# Mutating a minibinder against a phage tail protein

## The target and its site

What is the target? It is a phage tail protein from a Caulobacteraceae bacterium, and the chain used here may be one domain of a larger protein. Phage tails recognise bacterial cells and deliver the viral genome into them.

Target sequence: MNLASKILAIKLKEETMSVPEWDAIIGIREMNVEQRLRFAEDAKKWPAVAMVRLLITCAFDPETGKPLFEQAHHDSLLQQPGAVVDRIVTEICRISGLGTAESEAAEKN

Where does the binder sit? One part of the site is a target helix offering nonpolar Phe39, Ala40, Ala43, Pro47 and Met51, with positively charged Lys44 and Lys45 alongside. The other is a second target helix, with Thr90, Cys93 and Arg94, running into a loop with Leu98, Gly99 and Thr100.

What does the binder bring? It is an 83-residue minibinder made of helices.

Starting design: SKQERERMKFMVNLASGLMPGEKSKRMIEKLKEAAEGELDEYALAEYLLKVAKKEPEFRNFVYFLLSMMPDDVQEFAEKLMAQ

Predicted complex (target, then binder):
């Protein structure tokens, strides 16, 4: 196996997070390069659309490993509480390397 | 406009979640000023670039915020970086 093949086989970071409002634990995955660019472009126009598209792209069912949401859920996700969607998007951004070492190291008060 | 205000509110919320702590407090205040229409986006972009130069740990986040700004503001920021 050559070096490029080894590098490109490396998986994106994944975590699980609790969403009590949904009585669920969901999987979240970091954005790749294309997804980060798309998120920024979408957010210029409509942050709500950007957030929902990010959930469809980066949220997964931790039991099956498959996407949690699909494009068909887009309009329904726009009707979800903004605070819940905001929190999930923030966590995806954090694991994507957009936070500081403080936000990654500890949840301290 | 409504679109501009929603974008700025989103940036404030994102910064508040991703940048906890005392070092980020002033940056978040500037983002809030912009969201309230008290600071224009060109002045905000200039400020954010100063933050990125001064605090390397904020650089990735600042560049991400700048990438969400209108194209004319991004062009302005690029010219400042070329100086």
């Amino acid at each position: 196996m050559n070096l490029a093949s080894k590098i490109l086989a490396i998986k994106l970071k994944e975590e699980t997070m609790s969403v009590p409002e949904w009585d669920a634990i969901i999987g979240i995955r970091e954005m790749n390069v294309e997804q980060r660019l798309r998120f920024a472009e979408d957010a210029k126009k409509w942050p709500a659309v950007a957030m929902v598209r990010l959930l469809i792209t980066c949220a997964f069912d931790p039991e099956t490993g498959k996407p949690l949401f699909e494009q068909a859920h887009h309009d329904s996700l726009l009707q979800q509480p903004g605070a819940v969607v905001d929190r999930i998007v923030t966590e995806i951004c954090r694991i994507s390397g957009l936070g500081t070492a403080e936000s990654e190291a500890a949840e301290k008060n | 406009s409504k679109q501009e205000r929603e974008r700025m509110k989103f940036m404030v919320n994102l910064a508040s979640g991703l940048m906890p702590g005392e070092k980020s407090k002033r940056m978040i205040e500037k983002l809030k000023e912009a969201a309230e229409g008290e600071l224009d986006e060109y002045a905000l972009a200039e400020y954010l670039l100063k933050v990125a130069k001064k605090e390397p740990e904020f650089r990735n986040f600042v560049y991400f915020l700048l990438s969400m700004m209108p194209d004319d503001v991004q062009e302005f920021a690029e010219k400042l970086m070329a100086q």

Its helix 1 lays Phe10 over Phe39, Ala43, Pro47 and Met51, and places Leu14 on Cys93 and Leu18 among Thr90, Cys93, Arg94, Leu98 and Gly99. Gln3 and Arg7 hydrogen-bond to the backbones of Lys45 and Lys44. From helix 4, Phe64 covers Arg36, Phe39 and Leu98, while Met68 covers Ala40 and Ala43. Asp71, in helix 5, forms a salt bridge with Lys44.

How are mutants judged? Each is compared with the template, the best design so far, and replaces it only by ranking better. Every gain, loss or tie described here, like every structure, is a computed estimate, not a measurement.

## Helix 1 at Cys93 and helix 4 at Lys44

What happens when helix 1 of the binder carries E6H + L14I?

Result: The E6H + L14I mutant ranks far worse, so the starting design remains the template. Position 6 touches the target's Pro47 only lightly, as Glu or as His. Leu14 rests firmly on Cys93, whereas Ile14 has only light contact with Val89 and Thr90. The binder's Phe64 also loses Arg36. A branched Ile probably fills the space by Cys93 less well than Leu, though the two mutations are not separated here.

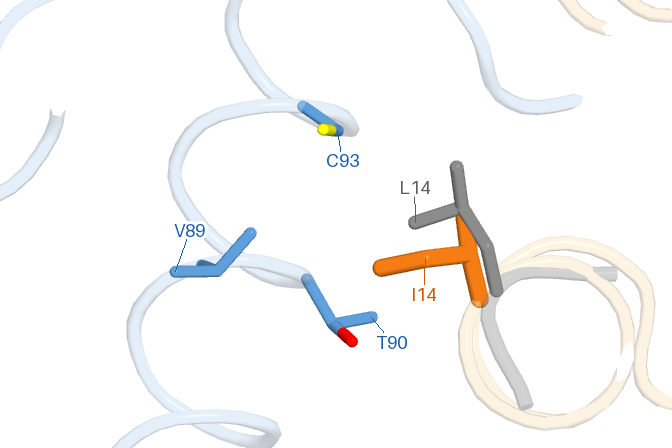
Close-up of L14I near target residues Val89, Thr90 and Cys93, with the old side chain in gray, the new one in orange and the target in blue. Only one of the repeated predictions is pictured each time, with dashes for its possible hydrogen bonds; a bond that most other predictions lack is treated as absent in the text.

What does S67R + M69E do, where helix 4 ends and the next loop begins?

Result: This mutant ranks far worse, and the template stays. Ser67 has light contact with the target's Ala40 and Lys44, and Met69 with Lys44. The mutant's predicted placement is too uncertain for its new contacts to be read. Arg67 would bring positive charge towards positive Lys44, a likely mismatch, but Glu69 brings the opposite charge, so the loss cannot be assigned to either mutation.

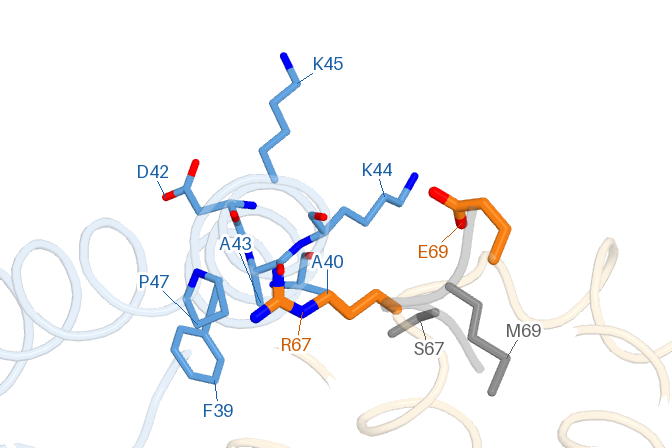
Close-up of S67R + M69E, laid onto the earlier design's pose, near target residues Ala40, Lys44 and Lys45.

## The loop after helix 1

How does M19F change the binder's loop beside Gly99 and Thr100?

Result: The M19F mutant ranks better and becomes the new template. Both Met19 and Phe19 pack against the target's Gly99 and Thr100, so the partners stay the same while the side chain becomes aromatic. Elsewhere, the binder's Asn60 gains a hydrogen bond to the backbone of Gly97, and Phe64 reaches Ala40. In exchange, Gln3 loses its hydrogen bond to Lys45, Pro20 loses Ser103 and Phe58 loses Thr100. A flat aromatic ring may suit the small surface at Gly99 better than flexible Met.

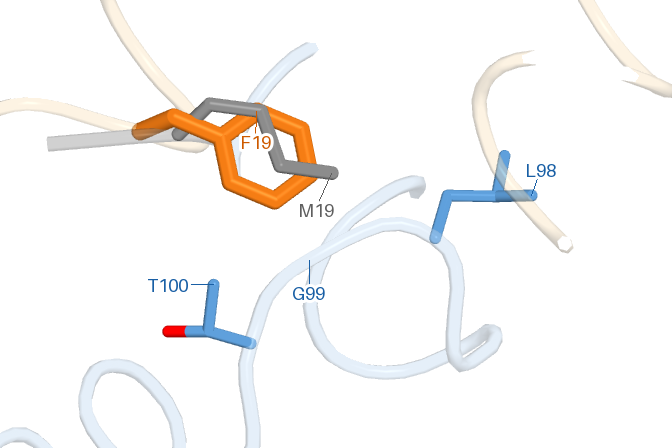
Close-up of M19F near target residues Leu98, Gly99 and Thr100.

## Helix 4 beside Ala40

What does S67N do on helix 4?

Result: The S67N mutant ranks about the same as the template, which is kept. Ser67 lightly touches the target's Ala40 and Lys44; Asn67 keeps both and adds a light touch on Leu37. Gln3 regains its hydrogen bond to the backbone of Lys45, with no visible benefit to the ranking. One small polar side chain replaces another, which probably explains why so little changes.

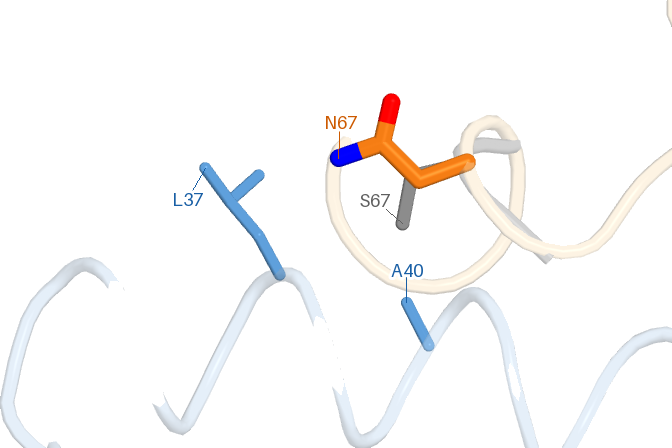
Close-up of S67N near target residues Leu37 and Ala40.

## Leu18 and Phe61 beside the target's loop

What follows from L18G + M68Y, one mutation in helix 1 and one in helix 4?

Result: The mutant ranks far worse, and the template stays. Leu18 reaches Thr90, Cys93, Arg94, Leu98 and Gly99 on the target, while Met68 covers Ala40 and Ala43. No dependable placement emerges for the mutant, so its contacts remain unknown. Gly has no side chain with which to replace Leu18's nonpolar contacts, a likely cost, but the share due to Tyr68 cannot be told.

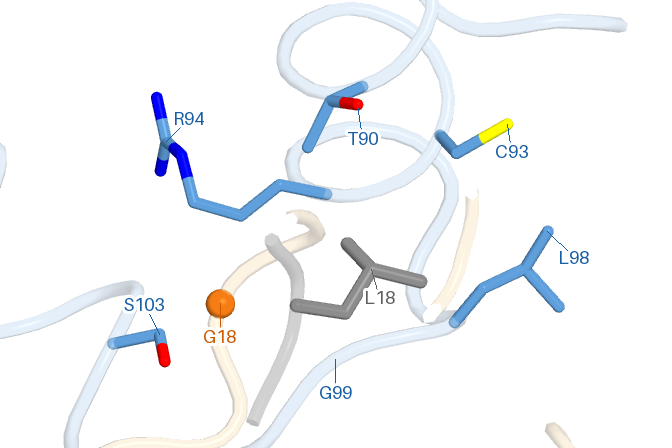
Close-up of L18G, laid onto the earlier design's pose, near target residues Thr90, Cys93, Arg94, Leu98 and Gly99.

What if position 18 becomes aromatic, in L18Y + M69Q?

Result: Predicted binding is far weaker, and the template is unchanged. The template's Leu18 sits among the same helix and loop residues of the target, and Met69 lightly touches Lys44. Again the model gives no pose worth reading for contacts. Tyr is larger than Leu and carries a polar hydroxyl, so it may fit this mostly nonpolar spot poorly; the part played by Gln69 stays open.

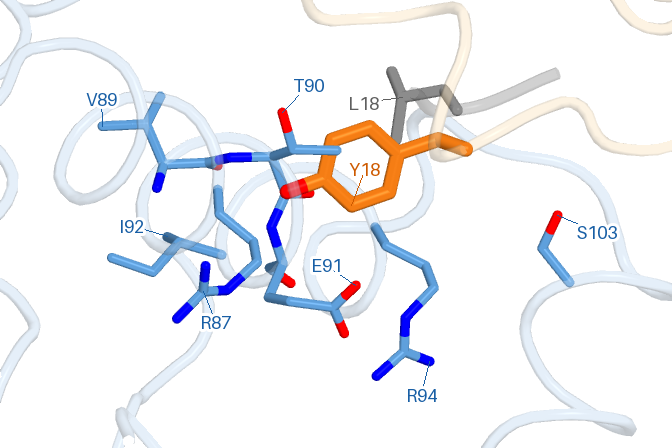
Close-up of L18Y, laid onto the earlier design's pose, near target residues Thr90, Arg94 and Ser103.

What does F61L do on its own in helix 4?

Result: The F61L mutant ranks far worse, and the template holds. Phe61 makes only light contact with the target's Leu98, and the mutant has no reliable predicted pose. So small a contact does not explain so large a drop. Phe61 may matter in some way that the contacts do not show.

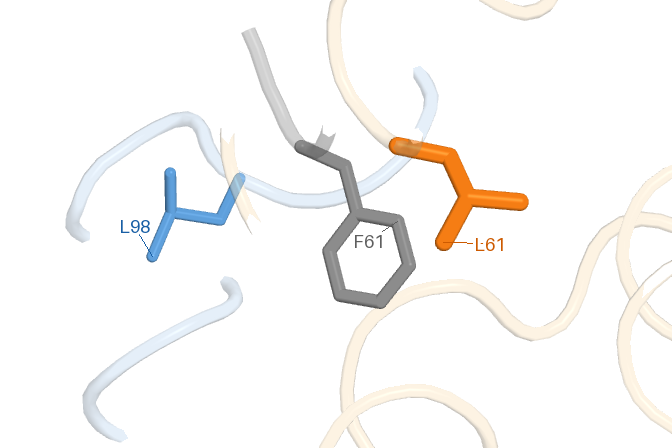
Close-up of F61L, laid onto the earlier design's pose, near target residue Leu98.

How does the template respond to L18N + F61W?

Result: This mutant also ranks far worse, leaving the template in place. Leu18 contributes broad nonpolar contact to the target's second helix and loop, and Phe61 a light touch on Leu98. With the mutant's placement unsettled, neither new side chain can be given a contact. Polar Asn is an unlikely substitute for Leu here, but Trp61 changes at the same time and the two effects cannot be separated.

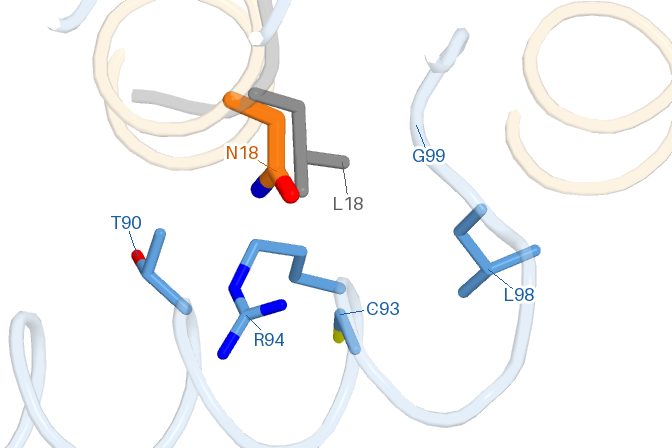
Close-up of L18N near target residues Thr90, Cys93, Arg94, Leu98 and Gly99.

## The end of helix 1, the loop and Asp71

What does G17T do near the end of helix 1?

Result: The G17T mutant ranks far worse, and the template is kept. Gly17 lies lightly against the target's Thr90, while Thr17 packs fully against it. That local gain comes with losses elsewhere: Asn60 gives up its hydrogen bond to the backbone of Gly97, and Phe64 gives up Ala40. The added bulk probably disturbs a close approach that Gly allows.

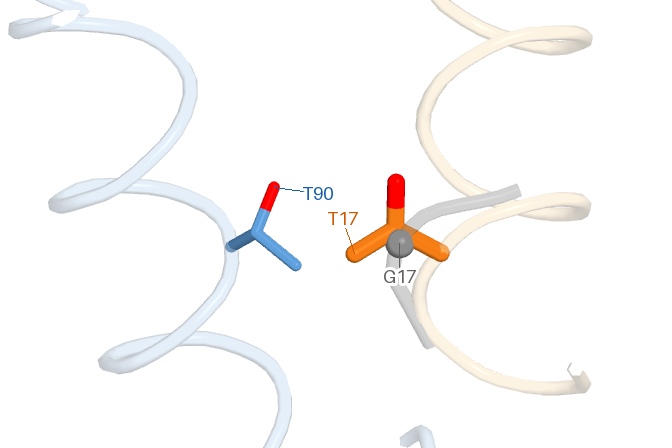
Close-up of G17T near target residue Thr90.

What comes of F19M + D71N, which touches the loop and helix 5?

Result: The mutant ranks worse, so the template stays. Met19 still covers the target's Gly99 and Thr100, as Phe19 does. Asp71's salt bridge with Lys44 becomes a hydrogen bond from Asn71 to the same residue. Gln3 and Pro20 regain contact with Lys45 and Ser103, but Phe64 loses Ala40, and the binder's Glu57 now lies near the target's Glu102, which has the same charge. Losing the negative charge opposite Lys44 may weaken predicted binding, though the return to Met19 may contribute as well.

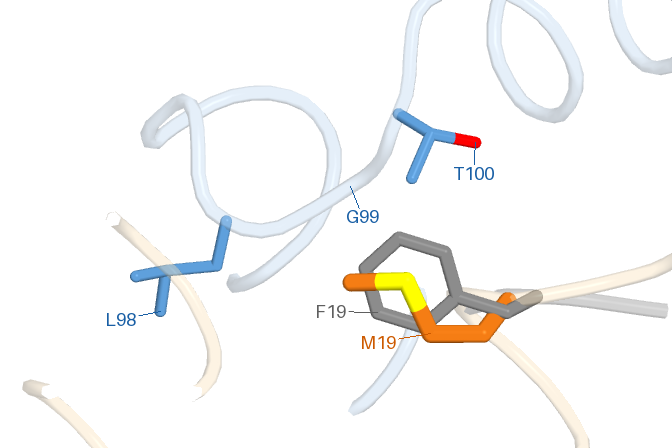
Close-up of F19M near target residues Leu98, Gly99 and Thr100.

## Helix 1 from Lys44 to Cys93

What happens with R7E + L14F?

Result: The mutant ranks far worse, and the template remains. Arg7 packs against the target's Lys44 and hydrogen-bonds to its backbone; Leu14 covers Thr90 and Cys93. The mutant's pose is too doubtful to show what Glu7 and Phe14 do instead. Glu would reverse the charge near Lys44 and might even attract it, so charge alone does not account for the loss, and the larger Phe14 may share the blame.

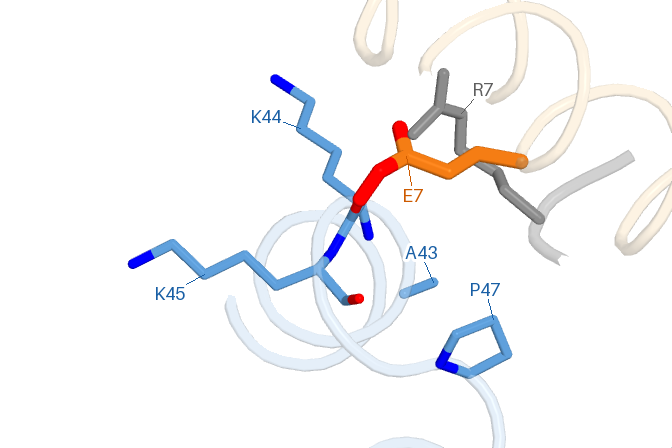
Close-up of R7E near target residues Ala43, Lys44, Lys45 and Pro47.

What does L14M do alone?

Result: The L14M mutant ranks worse, and the template is retained. Leu14 packs against Thr90 and Cys93 of the target, while Met14 keeps only a light touch on Cys93. Both side chains are nonpolar, so polarity is not the issue; the longer, more flexible Met probably fits this spot less well.

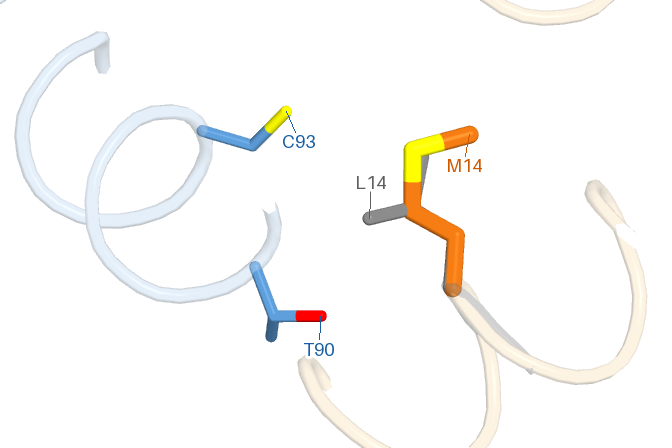
Close-up of L14M near target residues Thr90 and Cys93.

## Positions 18, 61, 67 and 19

How does L18M + F61L fare, with both new side chains nonpolar?

Result: It ranks far worse, and the template stays. Met18 keeps the target's Cys93 and Leu98 but loses Thr90, Arg94 and Gly99. Leu61 gains a backbone-to-backbone hydrogen bond with Leu98, and Asn60 packs there too, yet Phe19 loses Thr100. Met seems to cover this area less fully than Leu. F61L also ranks far worse by itself, so the drop need not come from position 18.

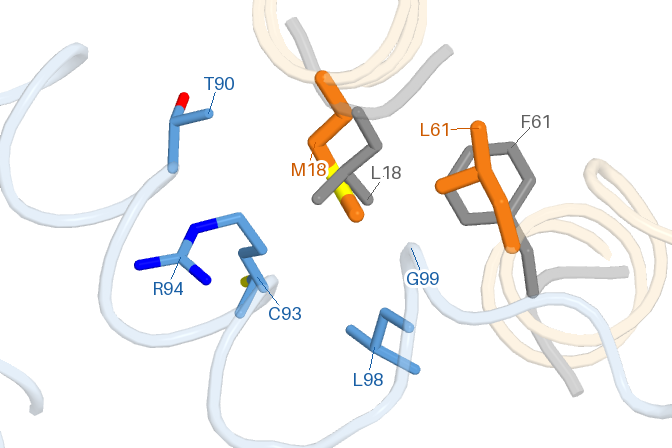
Close-up of L18M + F61L near target residues Thr90, Cys93, Arg94, Leu98 and Gly99.

What does S67F do on helix 4?

Result: The S67F mutant ranks worse, and the template is unchanged. Ser67's light touches on the target's Ala40 and Lys44 give way to fuller packing of Phe67 against Ala40 and Glu41. More contact does not help here, perhaps because a large nonpolar ring is a poor partner for charged Glu41.

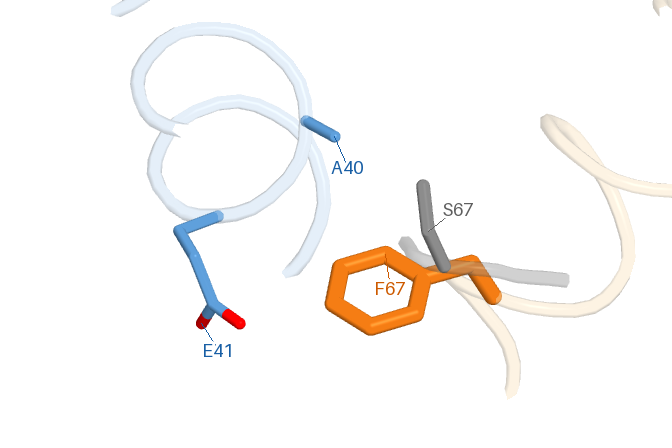
Close-up of S67F near target residues Ala40 and Glu41.

What does L18I + F19Q do at the junction of helix 1 and the loop?

Result: Predicted binding is far weaker, and the template stays. Ile18 keeps Thr90 and Leu98 of the target and makes a backbone hydrogen bond to Ser103, but loses Cys93, Arg94 and Gly99. Gln19 swaps the packing of Phe19 on Gly99 and Thr100 for a hydrogen bond to the backbone of Leu98. Phe58 gains Thr100, while Asn60 loses its hydrogen bond to Gly97 and Phe64 loses Ala40. Trading nonpolar cover for a polar contact is probably unfavorable, though which mutation costs more is unclear.

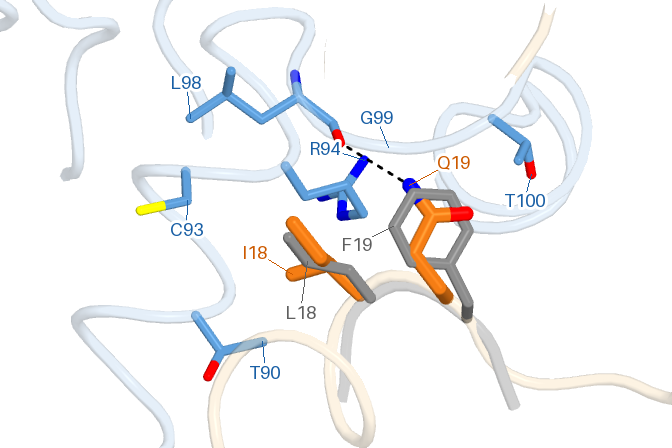
Close-up of L18I + F19Q near target residues Thr90, Cys93, Arg94, Leu98, Gly99 and Thr100.

## The lysine edge

What do E6W + R7V do on helix 1?

Result: The mutant ranks far worse, and the template is kept. Trp6 packs against the target's Pro47, which Glu6 only grazes. Val7 covers Ala43 and Lys44 but cannot make Arg7's hydrogen bond to the Lys44 backbone. Leu18 gains a backbone-to-backbone hydrogen bond with Thr100, while Phe10 loses Phe39 and Leu14 loses Cys93. Bulky Trp6 may push neighboring side chains out of place, but the loss of Arg7 is an equally possible cause.

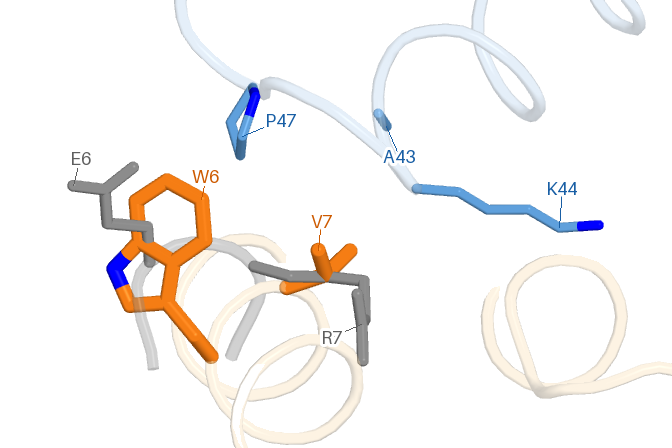
Close-up of E6W + R7V near target residues Ala43, Lys44 and Pro47.

What about F61Y + D71A, across helices 4 and 5?

Result: This mutant ranks far worse, and the template stays. Tyr61 touches the target's Leu98 as lightly as Phe61 does. Ala71 has no lasting contact with the target, so the salt bridge from Asp71 to Lys44 is gone. Arg7 also loses its hydrogen bond to the Lys44 backbone, although Met68 now packs against Lys44. Losing the opposite charge at Lys44 is a likely cost, but Tyr61 may add to it.

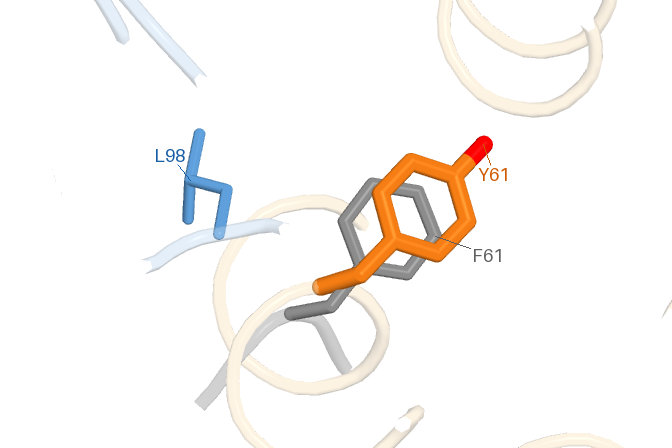
Close-up of F61Y near target residue Leu98.

## Asp86 and Ala40

What do N13R + S67L do, one on helix 1 and one on helix 4?

Result: The mutant ranks better and becomes the new template. Asn13 only grazes the target's Asp86, whereas Arg13 packs against it and forms a salt bridge. Ser67's light contact with Ala40 and Lys44 becomes nonpolar packing of Leu67 on Ala40. Gln3 also regains its hydrogen bond to the backbone of Lys45. Opposite charges at Asp86 and matched nonpolar surfaces at Ala40 both make sense, but the gain belongs to the pair, since neither mutation is tried alone.

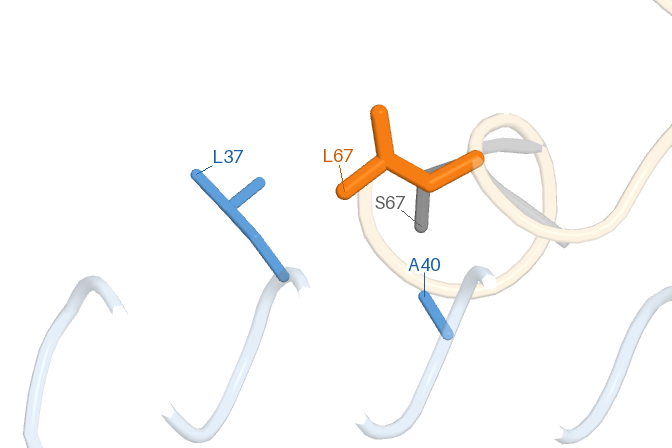
Close-up of S67L near target residues Leu37 and Ala40.

## The complete interface

Which design is best overall? It is this last mutant, which differs from the starting design by N13R + M19F + S67L and ranks far better than it. Its interface is predicted with confidence, but whether it binds in reality is unknown.

Final sequence: SKQERERMKFMVRLASGLFPGEKSKRMIEKLKEAAEGELDEYALAEYLLKVAKKEPEFRNFVYFLLLMMPDDVQEFAEKLMAQ

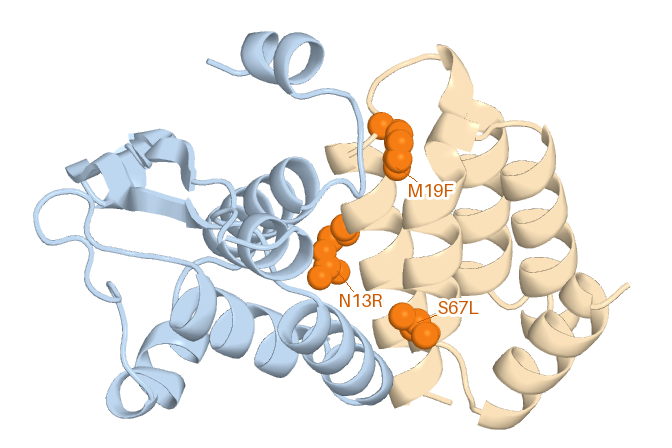
The whole final complex, with the target in pale blue, the binder in pale orange and the side chains that differ from the start as orange spheres.

## What this target wants from a binder

Which positions carry the interface? The predictions favor a nonpolar core. Leu14 on Cys93 is the better supported part: Met alone ranks worse, and Ile and Phe fail in pairs. Leu18, among Thr90, Cys93, Arg94, Leu98 and Gly99, never changes without a large drop, whether to Gly, Tyr, Asn, Met or Ile, but a second mutation is always present. Phe10, Phe64 and Met68 cover the Phe39 to Met51 helix; Phe10 and Phe64 are never mutated, and Met68 only once, in a pair.

What suits the loop at Gly99? An aromatic Phe19 is favored over Met in a direct comparison. Gly17 should stay small, since Thr ranks far worse despite better contact with Thr90. Phe61 is worth keeping too: Leu alone costs a great deal, for reasons its light contact with Leu98 does not reveal.

Where does charge help? The predictions favor a negative Asp71 facing Lys44 and a positive Arg13 facing Asp86, though both rest on paired mutations. Arg7, which bonds to the Lys44 backbone, also looks worth keeping, with the same caution.

What suits Ala40? At position 67, Asn changes little and Phe ranks worse, while Leu appears in a better-ranked pair. A medium-sized nonpolar side chain is therefore the favored choice, not simply the largest.

What should be avoided? Polar or missing side chains at position 18, added bulk at position 17, and the assumption that any new contact is a gain. Gln3's hydrogen bond to Lys45 shows why: it comes and goes in mutants that rank better, worse and about the same, so it is a poor guide by itself.